# A nanobody interface on the ATP synthase epsilon subunit

## The starting complex

The starting design is a 121-residue nanobody that sets all three CDR loops against subunit epsilon of the F0F1 ATP synthase from an unclassified Spiroplasma.

Target sequence: MDSLEMRIVTPNGVFCDKLKIEQVTLPSTNGQITLLKNHMSLIGGLQLSYMKVKESKSKDFRYIHVHRGIFELDKNSLTIVTQNAYDVDSQGYKPNQK

Starting nanobody: QVQLVESGGGSVQAGGSLRLSCAASGVTKRLLEMGWFRQAPGKQREFVAAIDVDVGYTYYADSVKGRFTITRDNAKNTMYLQMDSLKPEDTAVYYCNAVTLSGPFSSNDYWGQGTQVTVSS

Modelled complex:
């Protein structure tokens, strides 16, 4: 059974790899887009904002700030290439930690 | 509504330095980032440098790393680009950019009018 997997790559390293997710809403340059398992292949640009991610077997959403970049979805493999990524709260603010 | 005013462009010999400034006004929504892009004749606009407003992370294109330094003065809402060791290939119109959060999962870009930087060999 195939699951949607997400990989985020930055110049400083891999933020996450083969992260199993149910869905992701991401800030494409053409507007927000929600990707699910078995979505058609797609490539697009990222605008600077944050993503909303539902990880498999998680009850809560995770929110991740992303810089400009690109994303590519093919055969349930989502790859995001961006200048930076970090966890944020549901309003897009970095948690009050160093 | 957001207005960006650039200054500091000009002509310089290779190896020289310039400092660009960008003053932002009319910012009513959350400002995420300020930065610089450039465009040479016949080429696409390309990223140069940016600074994250909240956490202060800086980003540089590989072609300018170690030569350009971006800084921001929060008190004046002004961003600077110090350009050292300039090369003829740095010749371009440099555009100030500001990015605001326009809602969950989106943002708006704002652009200045551009300032010419010319580096002669």
């Amino acid at each position: 059974m195939d699951s949607l997997e997400m990989r985020i790559v930055t110049p400083n390293g891999v933020f996450c790899d083969k992260l199993k997710i149910e869905q992701v809403t991401l800030p494409s340059t053409n507007g927000q887009i929600t990707l699910l398992k078995n979505h058609m292949s797609l490539i697009g640009g990222l605008q600077l904002s944050y993503m909303k991610v539902k990880e498999s077997k998680s009850k809560d959403f995770r929110y991740i700030h992303v810089h400009r970049g690109i994303f590519e979805l093919d055969k349930n493999s989502l790859t995001i290439v961006t200048q930076n990524a970090y966890d944020v709260d549901s309003q897009g603010y970095k948690p009050n930690q160093k | 509504q957001v207005q960006l005013v650039e200054s500091g462009g000009g002509s310089v010999q290779a190896g020289g330095s310039l400092r660009l400034s960008c003053a932002a006004s009319g910012v009513t929504k959350r400002l995420l980032e300020m930065g610089w892009f450039r465009q040479a004749p016949g080429k696409q606009r390309e990223f140069v440098a940016a600074i994250d407003v909240d956490v202060g992370y800086t980003y540089y294109a590989d072609s300018v790393k170690g030569r350009f330094t971006i800084t921001r003065d929060n008190a004046k809402n002004t961003m600077y680009l110090q350009m050292d060791s300039l090369k003829p290939e740095d010749t371009a119109v440099y555009y100030c950019n500001a990015v605001t959060l326009s809602g969950p999962f989106s943002s708006n870009d704002y652009w200045g009018q551009g300032t010419q930087v010319t580096v002669s060999s």

Residues are numbered sequentially along each chain, without an antibody numbering scheme. All structures and changes in binding described here are computed, and none has been checked by experiment.

CDR3 runs along the target's Q47–K52 stretch, with the binder's F105 lying on an adjoining patch that includes T25 and Q32. The binder's L32, E33 and V99 gather around the target's L48, while its E33 and D109 form salt bridges with the target's R68. CDR2 meets the target's N84, Y86 and K94. Each step applies one or more swaps to the reference, the best design so far, which is initially this one.

## The CDR3 and CDR2 footprints

The first step, S107L, replaces a CDR3 serine that hydrogen-bonds to the target's Q47 and the backbone of L48. Predicted binding is much weaker, and no reliable pose emerges. Leucine brings bulk without a hydrogen-bonding side chain, which probably suits this polar site poorly.

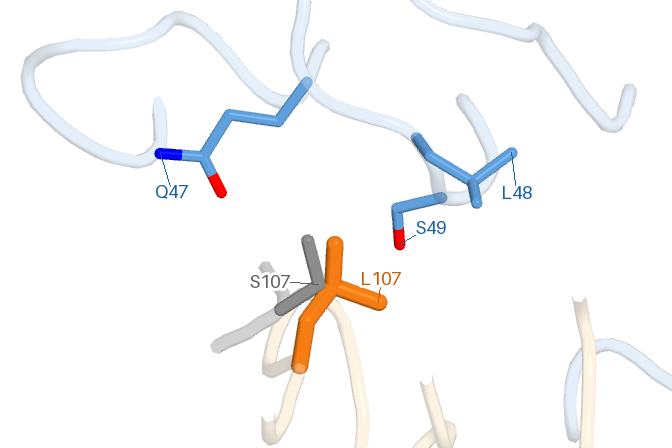
S107L beside the target's Q47, L48 and S49, with the old side chain gray, the new one orange and target residues blue. Throughout, dashed lines are the polar contacts of just the one model drawn; the text goes by what most predictions agree on, which may be fewer bonds.

Y57F removes the hydroxyl from a CDR2 tyrosine that rests on the target's Y86 and hydrogen-bonds to K94. Predicted binding is essentially unchanged, and the reference stays. The ring still meets Y86, so the lost bond to K94, perhaps readily replaced by water, seems to contribute little.

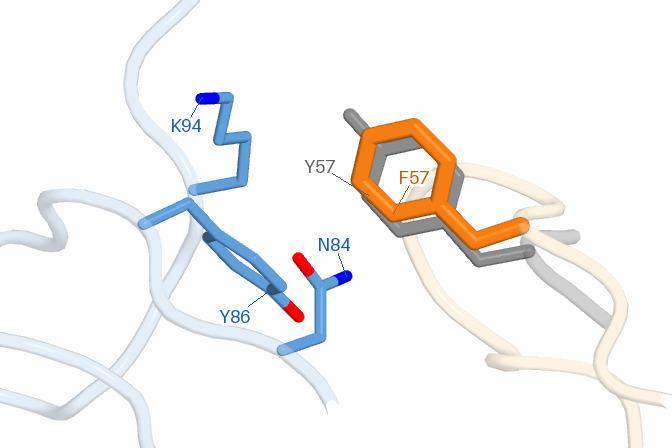
Y57F with the target's N84, Y86 and K94.

F105W enlarges the CDR3 ring that lies against the target's T25, Q32, Y50, M51, K52 and Y63. The calculation strongly disfavors it. The variant cannot be placed with confidence, but a plausible reading is that the larger indole does not fit where a phenyl ring does.

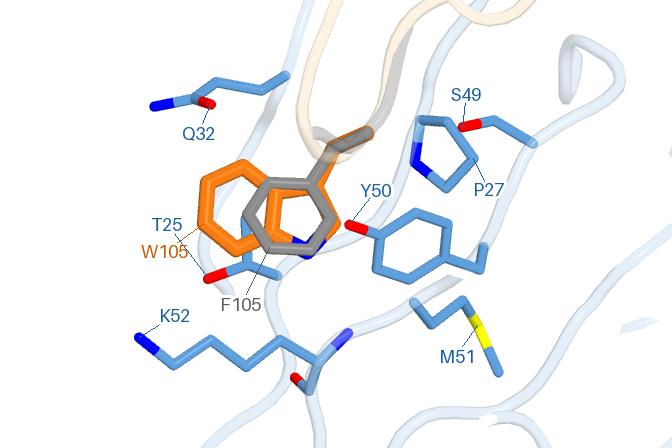
F105W with the target's T25, P27, Q32 and S49–K52.

Y57F/F105T again removes the hydroxyl that reaches the target's K94, and also puts a small polar residue on the patch around T25 and M51. The pair underperforms in silico. T105 touches the target's T25, Q32 and M51 and hydrogen-bonds to Q32, but loses Y50, K52 and Y63. F57 shifts to the target's N84, and the binder's S107 lets go of Q47. Since Y57F alone is neutral, the reduced coverage at position 105 is the likelier cause.

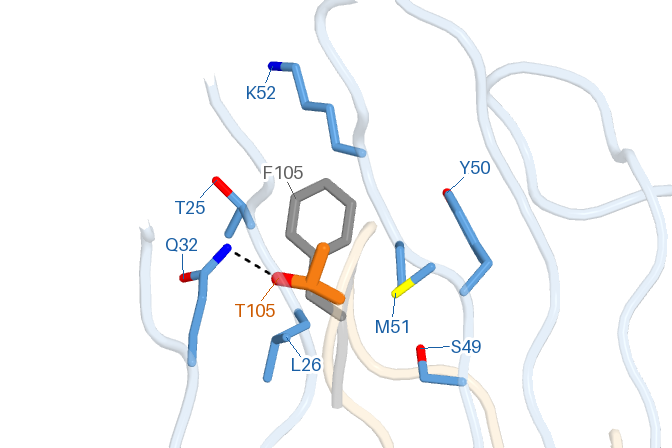
F105T with the target's T25, L26, Q32 and S49–K52.

Y59A/L101P alters a CDR2 tyrosine that leans on the target's H67 and hydrogen-bonds to N84, along with a CDR3 leucine that contacts the target's Y50. It is predicted to diminish binding sharply, leaving no dependable model of the complex. Alanine gives up the ring and hydroxyl, and proline may distort the loop, but their effects cannot be separated.

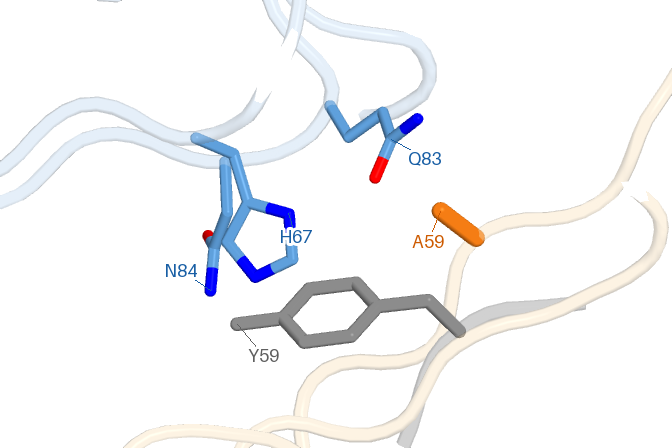
Y59A with the target's H67, Q83 and N84.

## Around the target's L48 and S49

S106T adds a methyl group to a CDR3 residue whose backbone hydrogen-bonds to the target's S49. The swap is expected neither to help nor to hurt, and it is not kept. T106 only grazes the target's Q47 and S49, which suggests that close contact at this position is not essential.

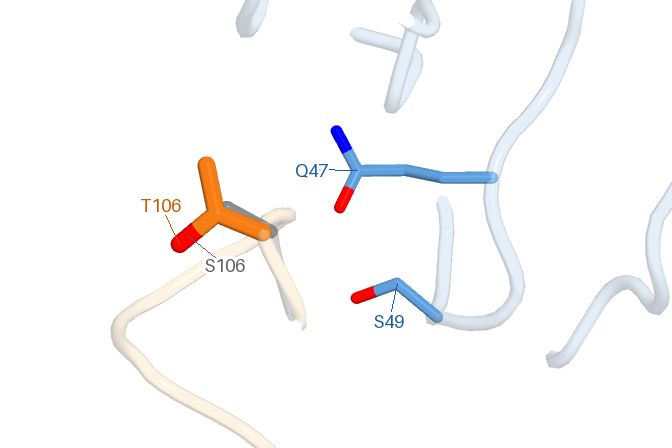
S106T with the target's Q47 and S49.

S107R puts a long, positive side chain in place of the serine bonded to the target's Q47 and L48. Predicted binding is weaker. The arginine still hydrogen-bonds to both, but its charge comes close to the target's R68. The binder's N97 loses its bond to R68, and F105 loses the target's Y50 and K52. Repulsion and crowding may outweigh the retained bonds.

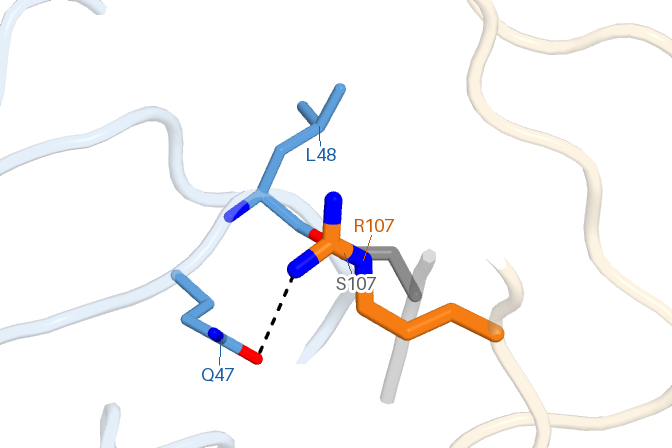
S107R with the target's Q47 and L48.

V99L lengthens a CDR3 side chain that sits against the target's L48. The variant underperforms badly in silico and yields no trustworthy pose. Both residues are hydrophobic, so shape is the likely problem: the space beside L48 may admit valine but not leucine.

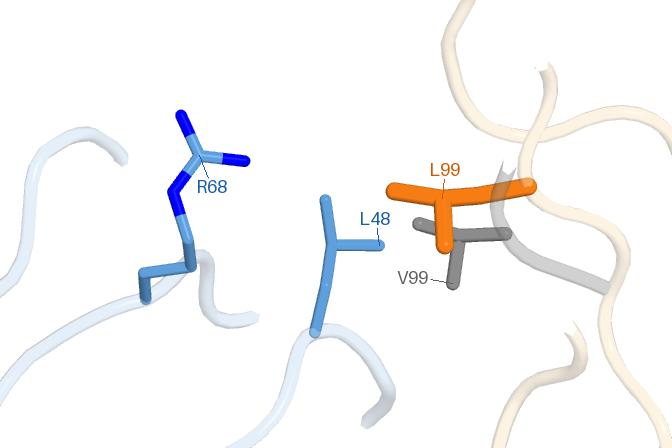
V99L with the target's L48 and R68.

S106P returns to the serine whose main chain bonds to the target's S49. This swap is expected to hurt, and the binding geometry becomes uncertain. Proline lacks an amide hydrogen and restricts the backbone, so it may disturb the course of the loop in a way threonine does not.

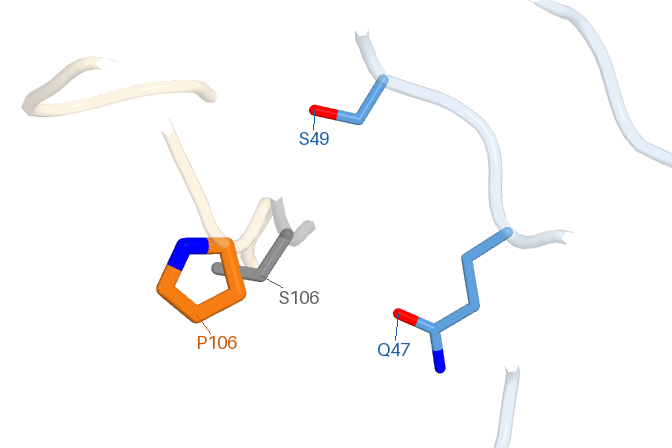
S106P with the target's Q47 and S49.

L32F introduces a ring where a CDR1 leucine touches the target's L48. It is disfavored by the calculation. F32 keeps L48 and adds the target's S49 and H65, but the binder's E33 no longer packs against H67, and its Y57 and N97 lose their bonds to the target's K94 and R68. The ring appears to gain local contact by unsettling the rest of the interface.

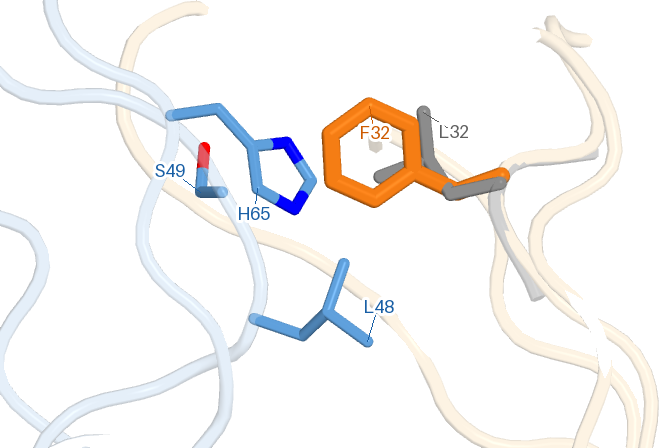
L32F with the target's L48, S49 and H65.

## The Y86–K94 edge and its CDR3 counterparts

Y57I/F105G removes both the ring beside the target's Y86 and K94 and the ring on the patch around T25 and M51. Predicted binding is weaker, with no convincing pose to inspect. Glycine leaves that patch uncovered and probably loosens CDR3, although the isoleucine may share the blame.

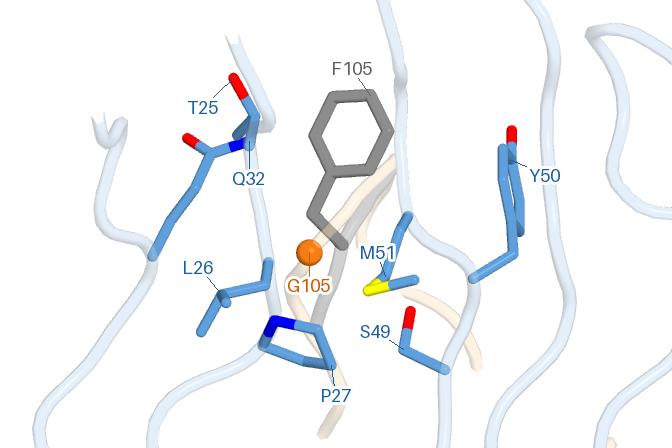
F105G with the target's T25–P27, Q32 and S49–M51.

Y57D/S107D places negative charges at the position facing the target's Y86 and K94 and at the one bonded to Q47 and L48. The pair is predicted to diminish binding greatly, and the model settles on no clear arrangement. The nearby K94 and R68 of the target might seem to invite acids, but lost ring packing or the cost of removing water from a carboxylate could outweigh that attraction.

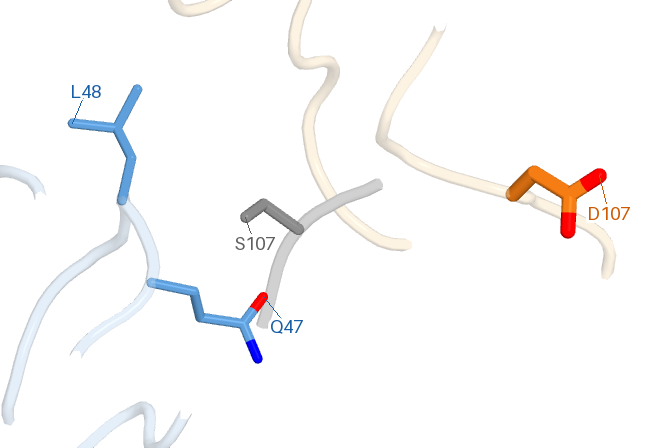
S107D laid onto the reference's pose, with the target's Q47 and L48.

D54Q/D109E changes a CDR2 aspartate that only brushes the target's Y93 and a CDR3 aspartate that is salt-bridged to R68. The pair is predicted to boost binding and becomes the reference. Q54 hydrogen-bonds to the target's Y86 and the backbone of G92 and K94, while E109 keeps the salt bridge. The binder's D52 now packs on Y86 and its Y57 no longer does, and its R30 gives up bonds to the target's Q91 and G92. Glutamine's longer reach and donor group offer an appealing explanation, but neither swap is tested alone.

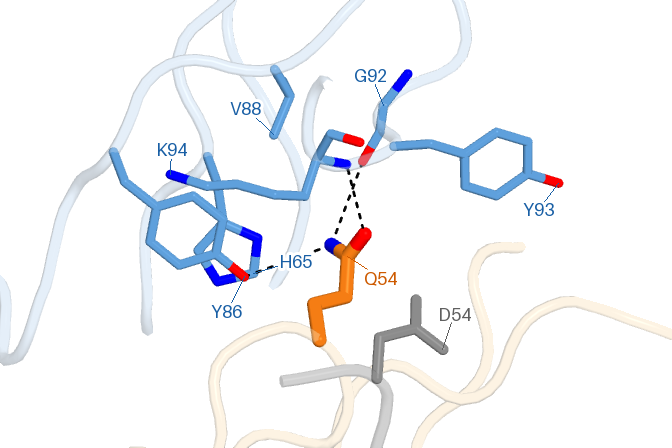
D54Q with the target's H65, Y86, V88 and G92–K94.

## CDR3 along the target's Q47–K52 stretch

On this reference, S107T adds a branch to the serine bonded to the target's Q47 and L48. The calculation finds little difference, so the swap is dropped. T107 trades those bonds for packing on the target's S49, and the backbone bond to S49 passes from the binder's S106 to F105. The loop seems able to accommodate a small, neutral polar residue by rearranging.

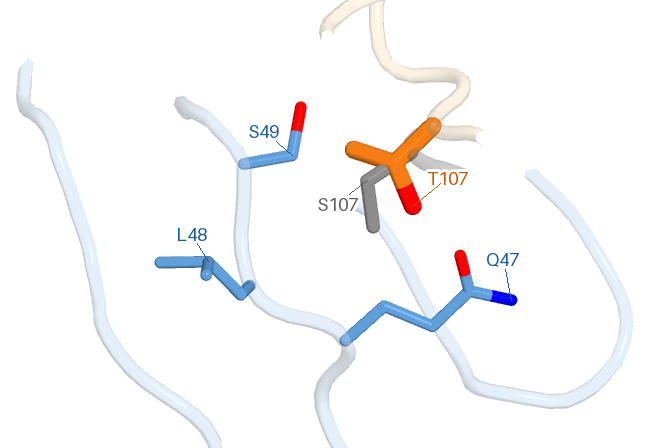
S107T with the target's Q47, L48 and S49.

L101F enlarges the leucine that now contacts the target's S49 and Y50. Predicted binding holds about level, and leucine stays. F101 makes only glancing contact with the target's Y50 and Q91. New hydrogen bonds elsewhere, from the binder's R30, Y59 and F105 to the target's Q91, H67 and S49 respectively, may offset the looser packing.

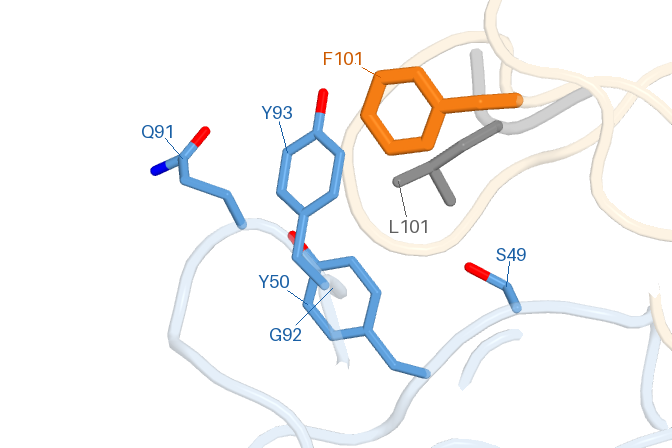
L101F with the target's S49, Y50 and Q91–Y93.

S107N offers an amide in place of the hydroxyl that engages the target's Q47 and L48. It outperforms the reference in silico and replaces it. N107 keeps only the bond to the L48 backbone, but the binder's F105 gains a backbone bond to the target's S49 and packing on M51, while P104 takes over the contact with Y50. The benefit may come from how this compact, neutral donor seats the neighboring loop.

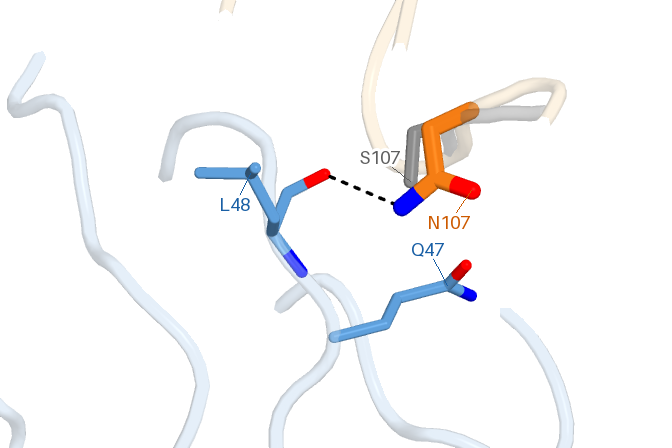
S107N with the target's Q47 and L48.

E33D/F105M shortens the CDR1 acid that meets the target's L48, H67 and R68, and replaces the ring that now touches T25, P27, Q32, M51 and K52. The combination is expected to hurt. D33 still hydrogen-bonds to H67 but loses the salt bridge to R68. M105 picks up the target's Y50 while losing P27, M51 and the backbone bond to S49. Either the shorter acid or the more flexible hydrophobic side chain could be responsible.

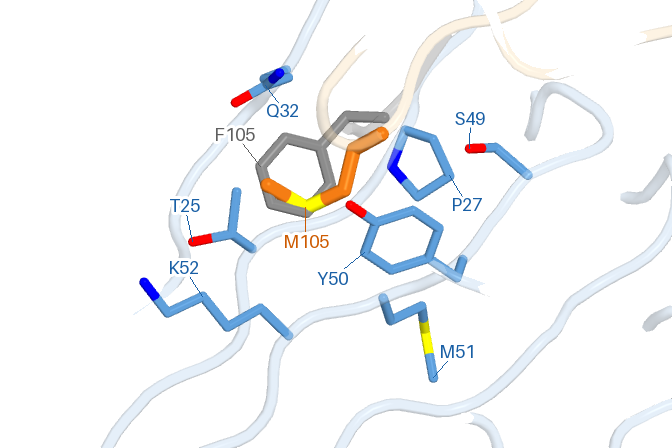
F105M with the target's T25, P27, Q32 and S49–K52.

N107D turns the amide bonded to the target's L48 backbone into a carboxylate of similar size. Predicted binding is far weaker. D107 makes scant contact with the target's Q47 and L48, and the binder's F105 loses its bond to S49. Aspartate's side chain cannot donate a hydrogen bond, and its charge is probably costly against the target's backbone, which would also fit the result for Y57D/S107D.

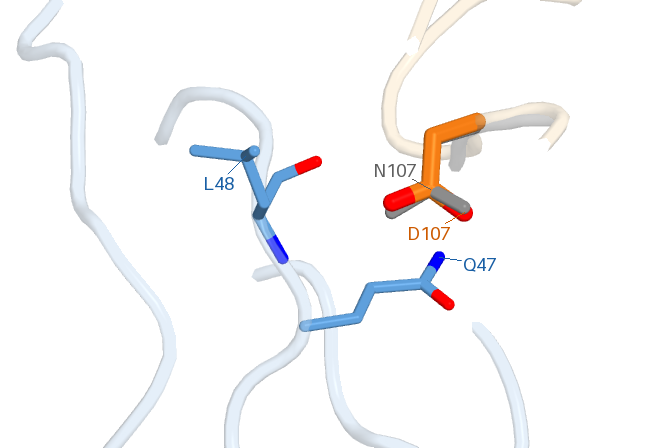
N107D with the target's Q47 and L48.

## The interface as a whole

The best design carries D54Q/S107N/D109E. Its predicted binding is much stronger than that of the starting nanobody, and its modelled interface is moderately confident.

Final nanobody: QVQLVESGGGSVQAGGSLRLSCAASGVTKRLLEMGWFRQAPGKQREFVAAIDVQVGYTYYADSVKGRFTITRDNAKNTMYLQMDSLKPEDTAVYYCNAVTLSGPFSNNEYWGQGTQVTVSS

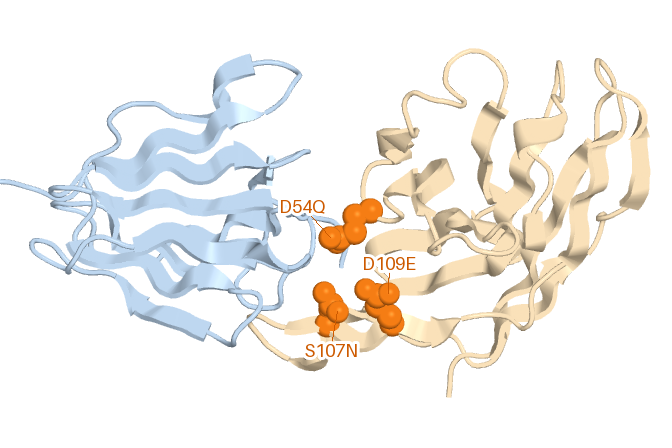
The final complex, with the target pale blue, the binder pale orange and the side chains that differ from the start as orange spheres.

Along the target's Q47–K52 stretch, the predictions favor a CDR3 with phenylalanine at 105 and a compact, uncharged polar residue at 107, where asparagine does best. Around the target's L48 they favor leucine at binder position 32 and valine at 99. The preferred design pairs the target's R68 with glutamates at 33 and 109, reaches its Y86 and the G92–K94 backbone with glutamine at 54, and keeps tyrosine at 59 against its H67 and N84. Evidence for these four binder positions comes only from paired swaps.

The calculation tolerates phenylalanine at binder positions 57 and 101, and threonine at 106. It argues against larger side chains at 32, 99 and 105, proline at 106, and leucine or a charge of either sign at 107. Smaller or more flexible residues at 105 also appear unfavorable, though each is tested alongside another swap.